# Eighteen Mutants of a Nanobody Against the AP Complex Subunit Sigma

The target was the AP complex subunit sigma, from Eukaryota, a small subunit of the adaptor complexes that help sort cargo into vesicles; the chain used may be one domain of it. The binder was a nanobody of 118 residues. Every structure and every binding outcome below was computed, and none was measured. Both chains are numbered sequentially from their first residue.

Target sequence: MIHFVLLISRQGKVRLTKWYSPYTQKERSKVIRELSGVILSRAPKLCNFVEWRGHKVVYKRYASLYFCMCIDDADNELEVLEMIHHFVEILDRYFGSVCELDLIFNFHKAYYILDEILICRRASGVEQKKLLLG

Starting binder sequence: QVQLQESGGGLVQPGGSLRLSCAASGSSISDDIVGWYRQVPGKERELVATILDDGTAGFADSARGRFTISRGNAKNTVYLQMNNLKPEDTAVYYCWSINPAFGPPETWGQGTQVTVSS

Folding the sequences together gives this model.
């Protein structure tokens, strides 16, 4: 299960979030603060995932943005990396670049694209994950 | 919970100006991304302008150079100044806001009519 998606700038500014698990606003602020610190401090050569609070956070930097997805330990981090790459490819095709300002300016379309990718993945994998997770 | 109310619409001649206000209540929008869409009946909503929490602004090509967007955070309000208005600017203008830390759903206002006609 994907618990949340974060897009964070190199400077630590949150630019986009999507929350799929029940987080309060206070909890969301704490998650952003802690994960920004963890991800932004990591050396560039480290692997594209980190263990955080009993979950895996898969991340990849594209231009000035870190694309982050929080998943269960049982989930495949390589499939999630492919999903991040696919999201970036569609953004790049749609906006002509993956520029922080273009994404923010067109945030409704960015959210729409994200939802389409996650709905498509959920349609193909949701039955299996629901059976495995509960 | 944020509630948004647009105002400042009306009838204006081509070349004229209007200033739209998006007043927020219930909570602060100072940390939000705020913007304006417009809609001509029977057509999809069209993005017009967006302003970030730090005041950085973006505009659709149709608005660039004629419109400006600004914050009055002390009044919990965002303004859209529309200059050199054209008949094709005629639409209902909707304000929207989202806090990027909390994510969707965004909040929308009820809309204000702008009519540009000679």
């Amino acid at each position: 299960m994907i618990h949340f998606v974060l897009l964070i700038s190199r400077q630590g500014k949150v630019r986009l979030t999507k929350w799929y698990s029940p987080y309060t606003q206070k909890e969301r602020s704490k998650v952003i603060r802690e994960l920004s610190g963890v991800i932004l401090s990591r050396a560039p050569k480290l692997c594209n995932f980190v263990e955080w609070r009993g979950h895996k956070v898969v991340y990849k930097r594209y231009a000035s943005l870190y694309f982050c997805m929080c998943i269960d330990d049982a989930d495949n981090e390589l499939e999630v990396l492919e999903m991040i790459h696919h999201f970036v490819e569609i953004l790049d095709r749609y906006f002509g670049s993956v520029c922080e300002l273009d994404l923010i300016f067109n945030f409704h379309k960015a959210y729409y694209i994200l939802d389409e990718i996650l709905i498509c993945r959920r349609a193909s994998g949701v039955e299996q994950k629901k059976l495995l997770l509960g | 919970q944020v509630q948004l109310q647009e105002s400042g619409g009306g009838l204006v001649q081509p070349g004229g100006s209007l200033r739209l206000s998006c007043a927020a209540s219930g909570s602060s929008i100072s940390d939000d991304i705020v913007g304006w869409y417009r809609q001509v009946p029977g057509k999809e909503r069209e993005l017009v302008a967006t302003i970030l929490d730090d005041g950085t602004a973006g505009f659709a090509d149709s608005a660039r150079g004629r419109f400006t967007i600004s914050r009055g955070n002390a009044k919990n309000t965002v303004y859209l100044q529309m200059n050199n208005l054209k008949p094709e600017d005629t639409a209902v203008y909707y304000c929207w806001s989202i806090n990027p830390a909390f994510g969707p759903p965004e909040t929308w206002g009820q809309g204000t009519q702008v009519t540009v006609s000679s």

The site on the target combined a greasy helical surface, including L101, I104, F105, F107 and Y111, with a neighboring stretch that carried the basic residues K13 and R15. Target H108 and Q25 added polar character.

In the starting model, binder residues I33 (CDR1) and L52 (CDR2) lay against target I104, while T50 (CDR2) and L47 (framework) met F105. D53 (CDR2) formed a salt bridge with K13. From CDR3, W96 and I98 covered F107, P100 to G103 ran beside the strand holding T17, and E106 hydrogen-bonded to H108. Each mutant below was compared with the parent sequence, meaning the best design so far.

## 1. Mutant I98R + F102L

Both mutations fell in CDR3. In the parent sequence, I98 rested on target F107, while F102 lay against target Q25 and its backbone hydrogen-bonded to R28. The predicted affinity of the I98R + F102L mutant, set against the parent sequence, came out far behind, so neither mutation was kept. No reliable model of the new contacts emerged. Arginine's charge probably suited greasy F107 poorly, but the two mutations were not separated.

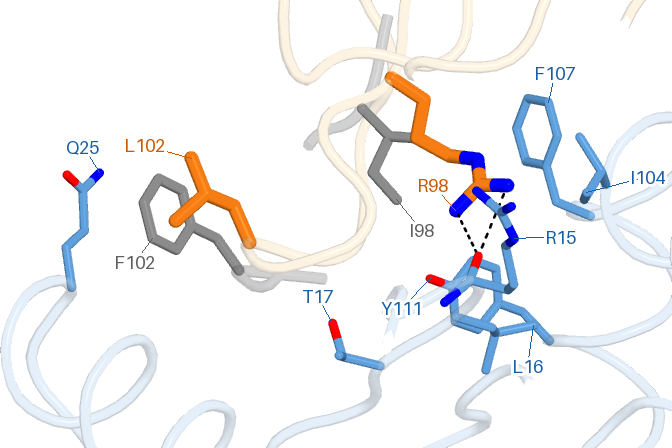
Close-up of I98R + F102L, with old side chains gray, new ones orange, and target residues such as Q25, F107 and Y111 blue. In every panel, a dashed line is a polar contact in that particular model; some don't hold up in repeat predictions, and the text doesn't count them.

## 2. Mutant F102H

This mutation changed F102 alone, the CDR3 residue beside target Q25 whose backbone reached R28. Computed against the parent sequence, F102H was about flat for binding, and it was not carried forward. H102 kept both the contact with Q25 and the backbone hydrogen bond to R28. That unchanged pattern fits the result, and suggests that phenylalanine was not essential here.

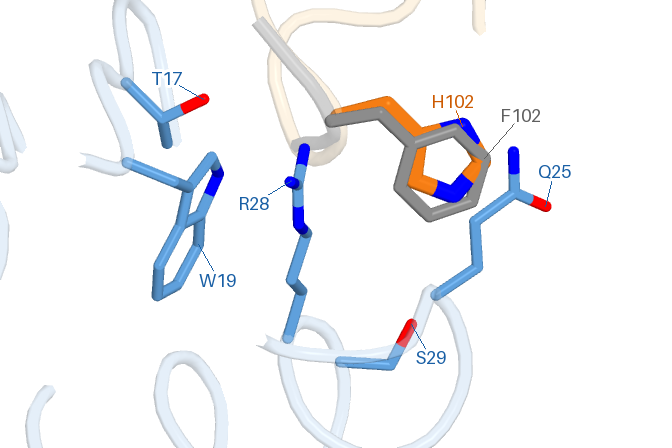
Close-up of F102H, with target residues including Q25 and R28.

## 3. Mutant I98F

I98, in CDR3, touched target F107 in the parent sequence. The mutation replaced it with a larger, aromatic side chain. Swapping in I98F was predicted to leave the nanobody about as good a binder of the target as before, and the parent sequence stayed in place. F98 reached both F107 and Y111, but W96 lost its contact with H108 and the backbone of A101 lost its hydrogen bond to W19. These gains and losses may have offset one another.

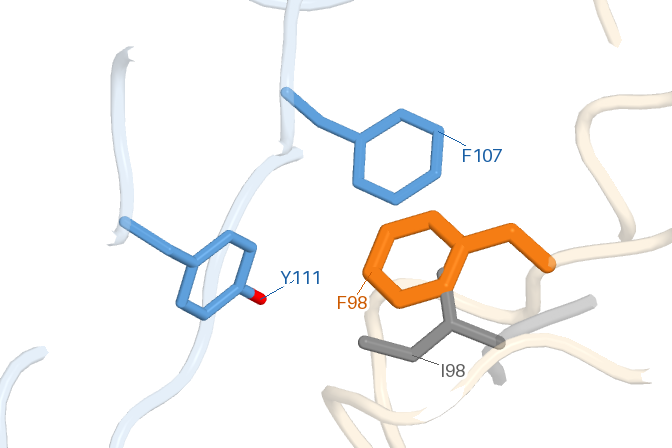
Close-up of I98F, with target residues F107 and Y111.

## 4. Mutant F102E + P104V

Two CDR3 positions changed together. F102 lay against target Q25, with its backbone bonded to R28, and P104 rested on target Y111. For the F102E + P104V mutant, the predicted strength of binding shrank, and both mutations were dropped. Yet E102 kept the old contacts and added a hydrogen bond to Q25, while V104 touched K18 as well as Y111. The contacts therefore do not explain the loss, nor can it be assigned to either mutation.

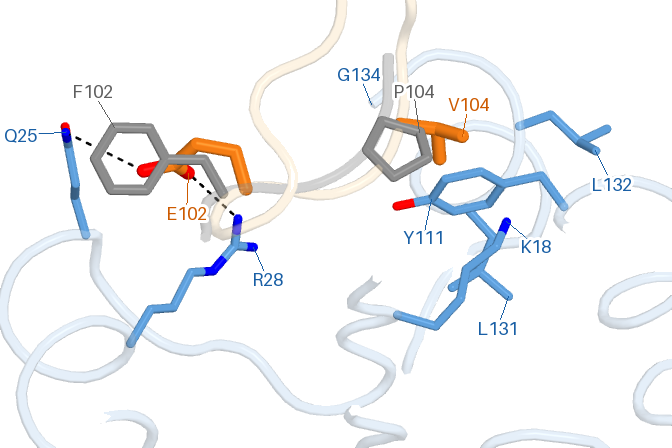
Close-up of F102E + P104V, with target residues including K18, Q25, R28 and Y111.

## 5. Mutant P105E

P105 sat near the end of CDR3 and had no lasting contact with the target. The mutation placed an acidic side chain there. With P105E swapped in, the nanobody was predicted to end up a stronger binder, and E105 became part of the parent sequence. E105 itself made no steady contact either. Elsewhere, L47 and T50 gained contact with target I104 and L52 moved from I104 to L101, while Y37 lost its contact and hydrogen bond with H108. How the mutation brought about the gain is unclear from these contacts.

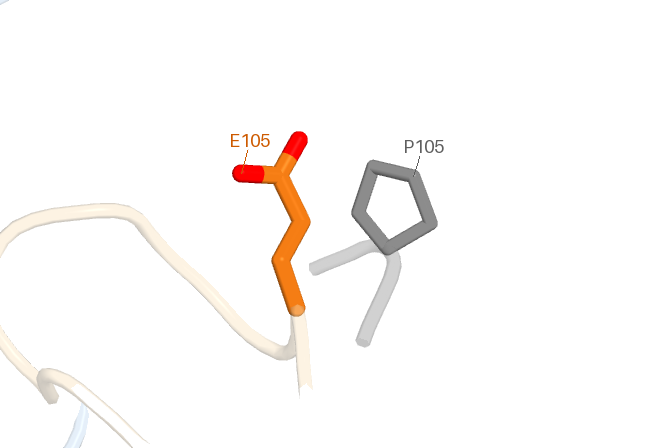
Close-up of P105E, where no target residue lies close enough to be drawn.

## 6. Mutant P100S

P100, in CDR3, lay against target V14 and R15, and its backbone hydrogen-bonded to T17. The mutation put a small polar side chain in its place. Given P100S, the mutant was expected to fall short of the parent sequence in binding the target, and P100 was retained. S100 touched only V14; the contact with R15 and the backbone link to T17 were gone. Losing those contacts is the likely reason.

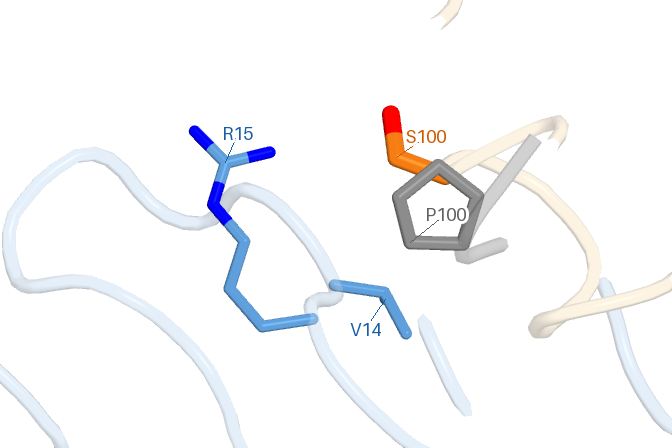
Close-up of P100S, the old binder laid onto the new pose, with target residues V14 and R15.

## 7. Mutant I98F

The mutation from the third mutant was tried again, this time with E105 present. I98 still rested on target F107. The predicted affinity of the I98F mutant, set against the new parent sequence, came out ahead, so F98 was carried forward. F98 covered I104 as well as F107, although binder D54 now lay near target E100, which has the same charge. The larger aromatic surface probably helped in this setting, whereas the starting background had shown no clear benefit.

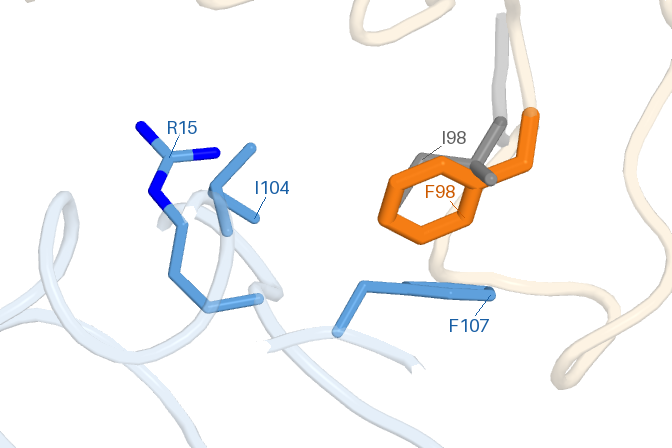
Close-up of I98F in the E105 background, with target residues R15, I104 and F107.

## 8. Mutant A101V

A101, in CDR3, held target W19 through a backbone hydrogen bond. The mutation added a bulkier, branched side chain. Computed against the parent sequence, A101V was strongly negative for binding, and A101 stayed. V101 gained contact with target V14 and I32, and D54 no longer crowded E100, but the hydrogen bond to W19 was lost. The new contacts alone would not suggest so large a drop; the added bulk may have fitted poorly.

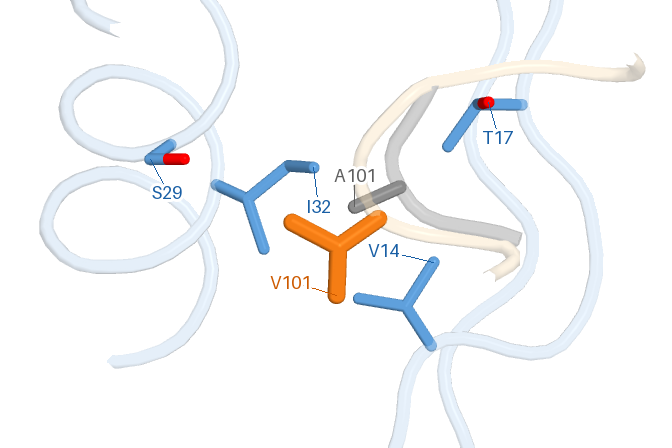
Close-up of A101V, with target residues including V14, T17 and I32.

## 9. Mutant L52D

L52, in CDR2, lay against target L101. The mutation exchanged its greasy side chain for an acidic one. Swapping in L52D was predicted to leave the nanobody a far weaker binder of the target, and L52 was kept. D52 formed salt bridges with K13 and R15, but D53 and D54 both lost theirs with R15, D54 turned to K13, and L47 left I104. F98 did gain contact with Y111. A charged group probably made a poor substitute for leucine beside L101.

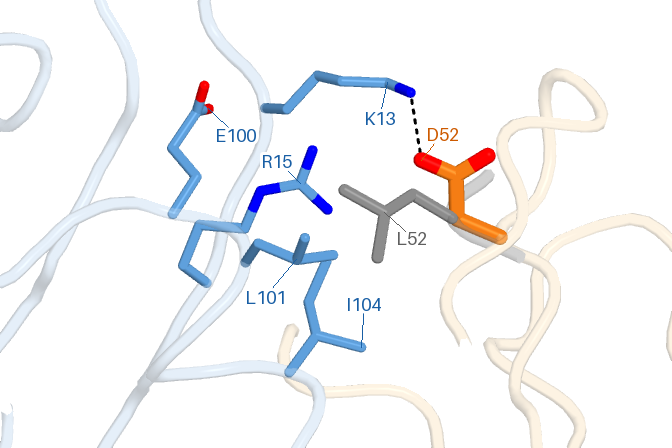
Close-up of L52D, with target residues including K13, R15 and L101.

## 10. Mutant T50H + D54N

Both mutations lay in CDR2. T50 touched target I104 and F105; D54 formed a salt bridge with R15 but also sat near the like-charged E100. For the T50H + D54N mutant, the predicted strength of binding grew, and both mutations entered the parent sequence. H50 lay on F105, where I33 and W96 also gained contact, while N54 only grazed K13. W96 gave up I104 and F107, and L47 gave up I104. Histidine's aromatic ring may have suited F105, but the two mutations' shares were not resolved.

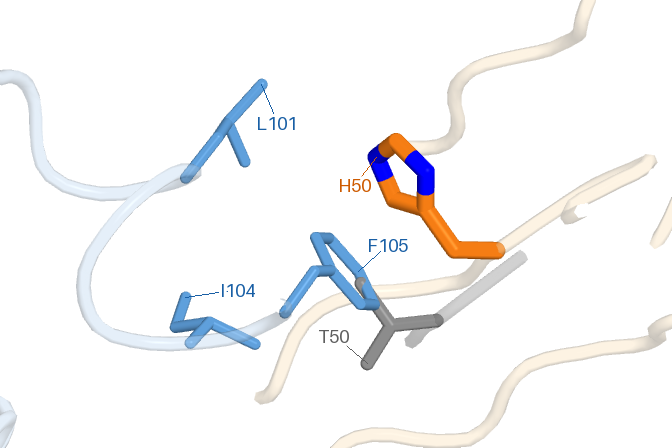
Close-up of T50H, from the T50H + D54N mutant, with target residues L101, I104 and F105.

## 11. Mutant E105D

E105, late in CDR3, now made only slight contact with target F107. The mutation shortened the side chain but kept its negative charge. With E105D swapped in, the nanobody was predicted to end up binding much like the parent sequence, which was left unchanged. D105 made the same slight contact with F107. Keeping the charge may explain the similar result.

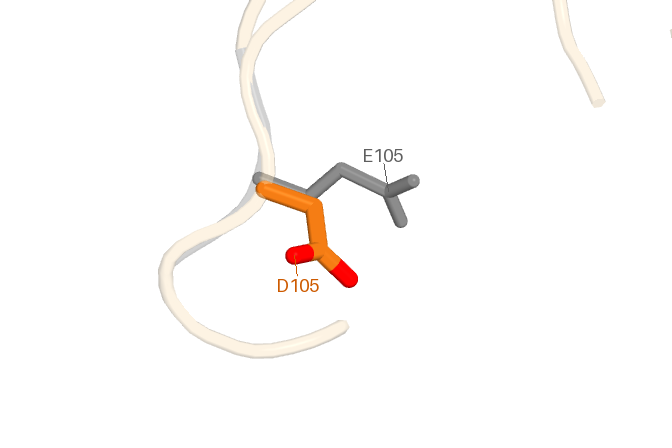
Close-up of E105D, where no target residue lies close enough to be drawn.

## 12. Mutant F98V

F98, in CDR3, covered target I104 and F107. The mutation replaced it with a much smaller greasy side chain. Given F98V, the mutant was expected to fall short of the parent sequence in binding the target, and F98 remained. V98 had no lasting contact with the target. Valine was probably too small to replace the aromatic ring's contacts.

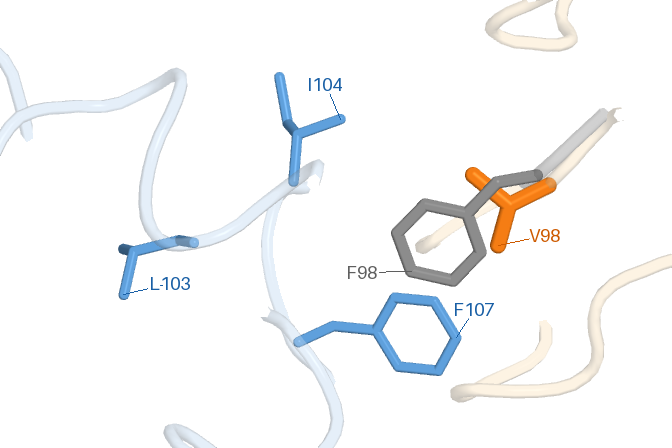
Close-up of F98V, with target residues L103, I104 and F107.

## 13. Mutant D53Q

D53, in CDR2, touched target K13 and formed a salt bridge with R15. The mutation kept a polar side chain but removed its charge. The predicted affinity of the D53Q mutant, set against the parent sequence, came out behind, and D53 was retained. Q53 still touched K13 and hydrogen-bonded to R15. Losing the negative charge beside two basic residues is the likely reason.

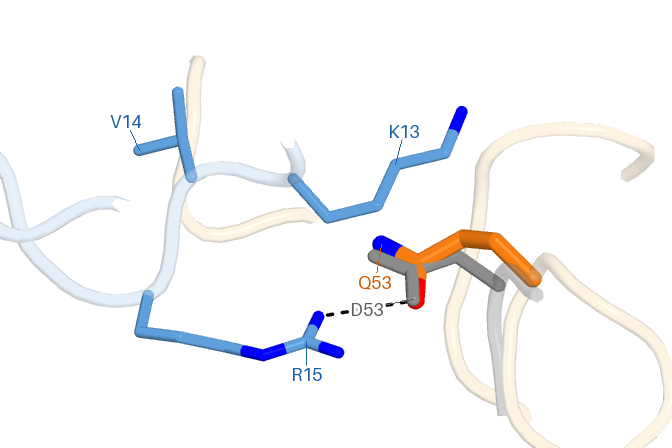
Close-up of D53Q, with target residues K13, V14 and R15.

## 14. Mutant N54D + F98E

This mutant restored the original aspartate at position 54 in CDR2 and placed an acid at position 98 in CDR3. N54 had only grazed target K13, while F98 covered I104 and F107. Computed against the parent sequence, N54D + F98E was strongly negative for binding, and both mutations were discarded. No trustworthy model of the contacts emerged. Glutamate's charge probably suited the greasy pair I104 and F107 badly, though the mutations were not tested apart.

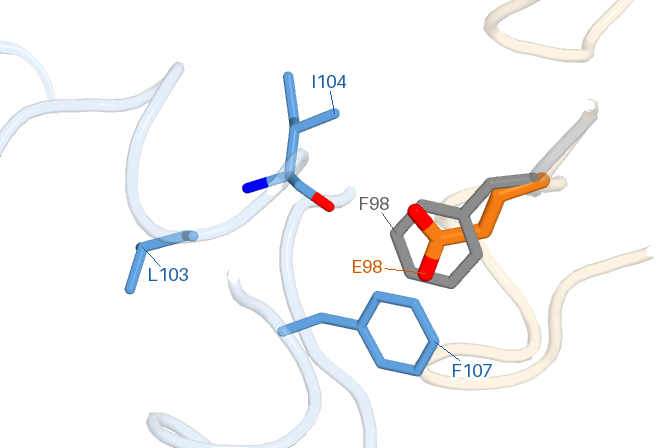
Close-up of F98E, the mutant laid onto the earlier design's pose, with target residues L103, I104 and F107.

## 15. Mutant L52V

L52, in CDR2, lay against target L101. The mutation kept the side chain greasy but made it shorter. Swapping in L52V was predicted to leave the nanobody a far weaker binder of the target, so L52 was kept. V52 met I104 instead of L101; I33 and W96 lost contact with F105, and F98 lost I104. The smaller side chain probably filled this part of the interface less well.

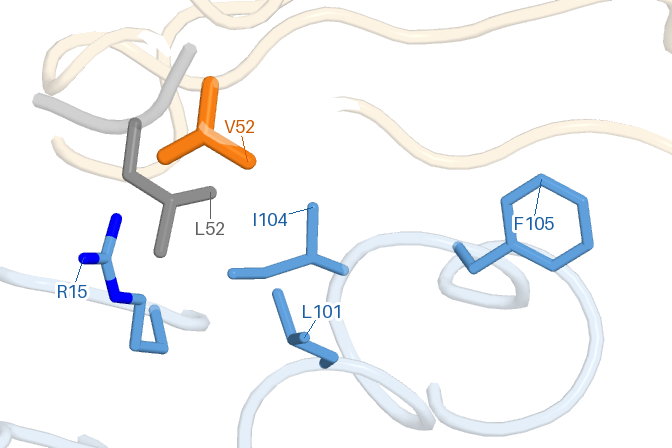
Close-up of L52V, with target residues R15, L101, I104 and F105.

## 16. Mutant H50Y

H50, in CDR2, lay on target F105. The mutation exchanged one aromatic side chain for a larger one. For the H50Y mutant, the predicted strength of binding held about level, and the parent sequence did not change. Y50 kept F105 and added contact with L101. Both rings could lie on F105, which may be why they were predicted to perform alike.

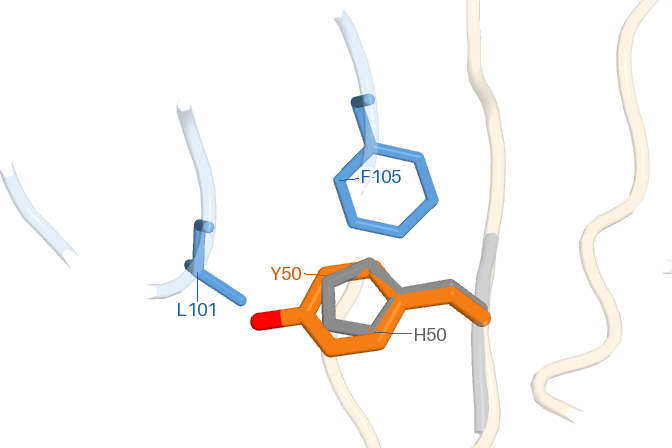
Close-up of H50Y, with target residues L101 and F105.

## 17. Mutant P104I + E106L

Both mutations fell at the end of CDR3. P104 lay against target F107 and Y111, while E106 touched F107 and hydrogen-bonded to H108. With P104I + E106L swapped in, the nanobody was predicted to end up a far weaker binder, and neither mutation was kept. The new contacts could not be modelled dependably. Leucine's side chain cannot form the hydrogen bond to H108, which may have contributed, but P104I was never tested separately.

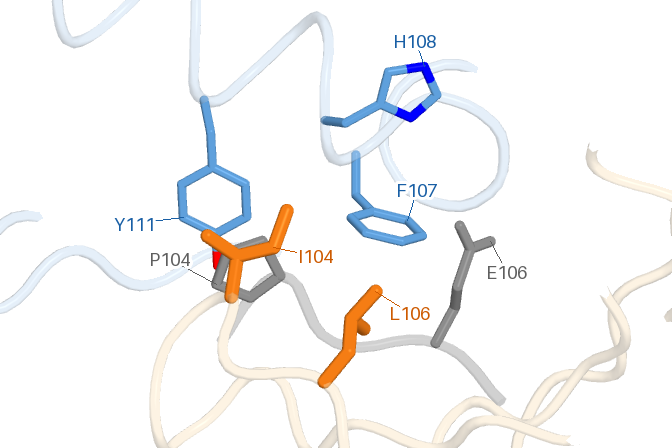
Close-up of P104I + E106L, with target residues F107, H108 and Y111.

## 18. Mutant W96I

W96, at the start of CDR3, lay on target F105. The mutation replaced its broad aromatic side chain with a smaller, non-aromatic one. Given W96I, the mutant was expected to fall far short of the parent sequence in binding the target, and W96 stayed. No dependable model of I96 was obtained. Loss of size and aromatic character beside F105 is the probable reason.

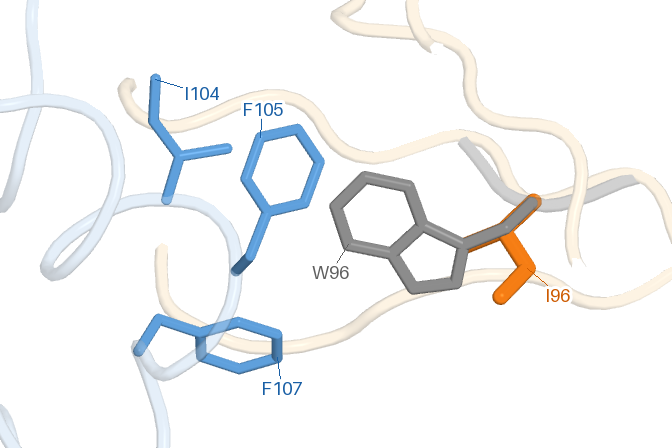
Close-up of W96I, the mutant laid onto the earlier design's pose, with target residues I104, F105 and F107.

## The final design

The best design overall was the T50H + D54N mutant, which also carried P105E and I98F. It was predicted to bind far better than the starting nanobody, and its modelled interface was confident.

Final binder sequence: QVQLQESGGGLVQPGGSLRLSCAASGSSISDDIVGWYRQVPGKERELVAHILDNGTAGFADSARGRFTISRGNAKNTVYLQMNNLKPEDTAVYYCWSFNPAFGPEETWGQGTQVTVSS

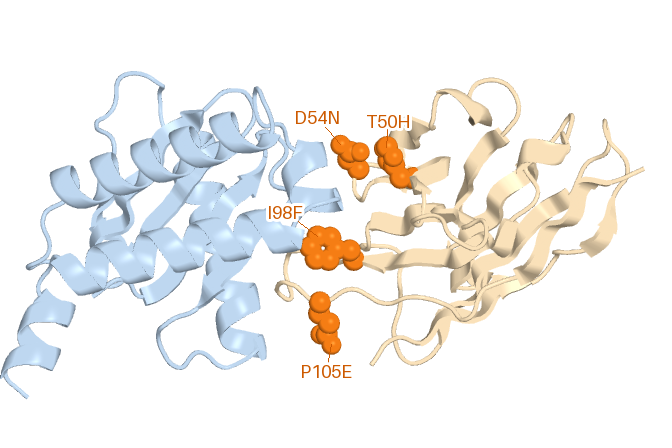
The whole final complex, with the target pale blue, the binder pale orange, and the side chains that differ from the start shown as orange spheres.

## What this target wants from a binder

The predictions favor a greasy, partly aromatic binder surface over the target's L101, I104, F105 and F107. Position 96 favors tryptophan over isoleucine, and position 52 favors leucine over the shorter valine or the charged aspartate. Position 98 favors phenylalanine, although its advantage over isoleucine appeared only once E105 was present; valine was predicted to be worse there, and charged residues appeared only in poor double mutants. At position 50, histidine and tyrosine were predicted to be equals, but the gain over threonine came together with D54N.

Beside target K13 and R15, position 53 favors aspartate's negative charge over neutral glutamine. Position 105 favors an acid over proline, with glutamate and aspartate about equal, for reasons the contacts leave open.

Along the strand holding target T17, the predictions favor keeping P100 and the small A101. Position 102 accepted histidine, while leucine and glutamate there were tried only in company. P104 and E106 are best kept for now, since changes there were also tested only in combination. Above all, the predictions advise against shrinking the greasy contacts at 52, 96 and 98, placing a charge at 52, or adding bulk at 101.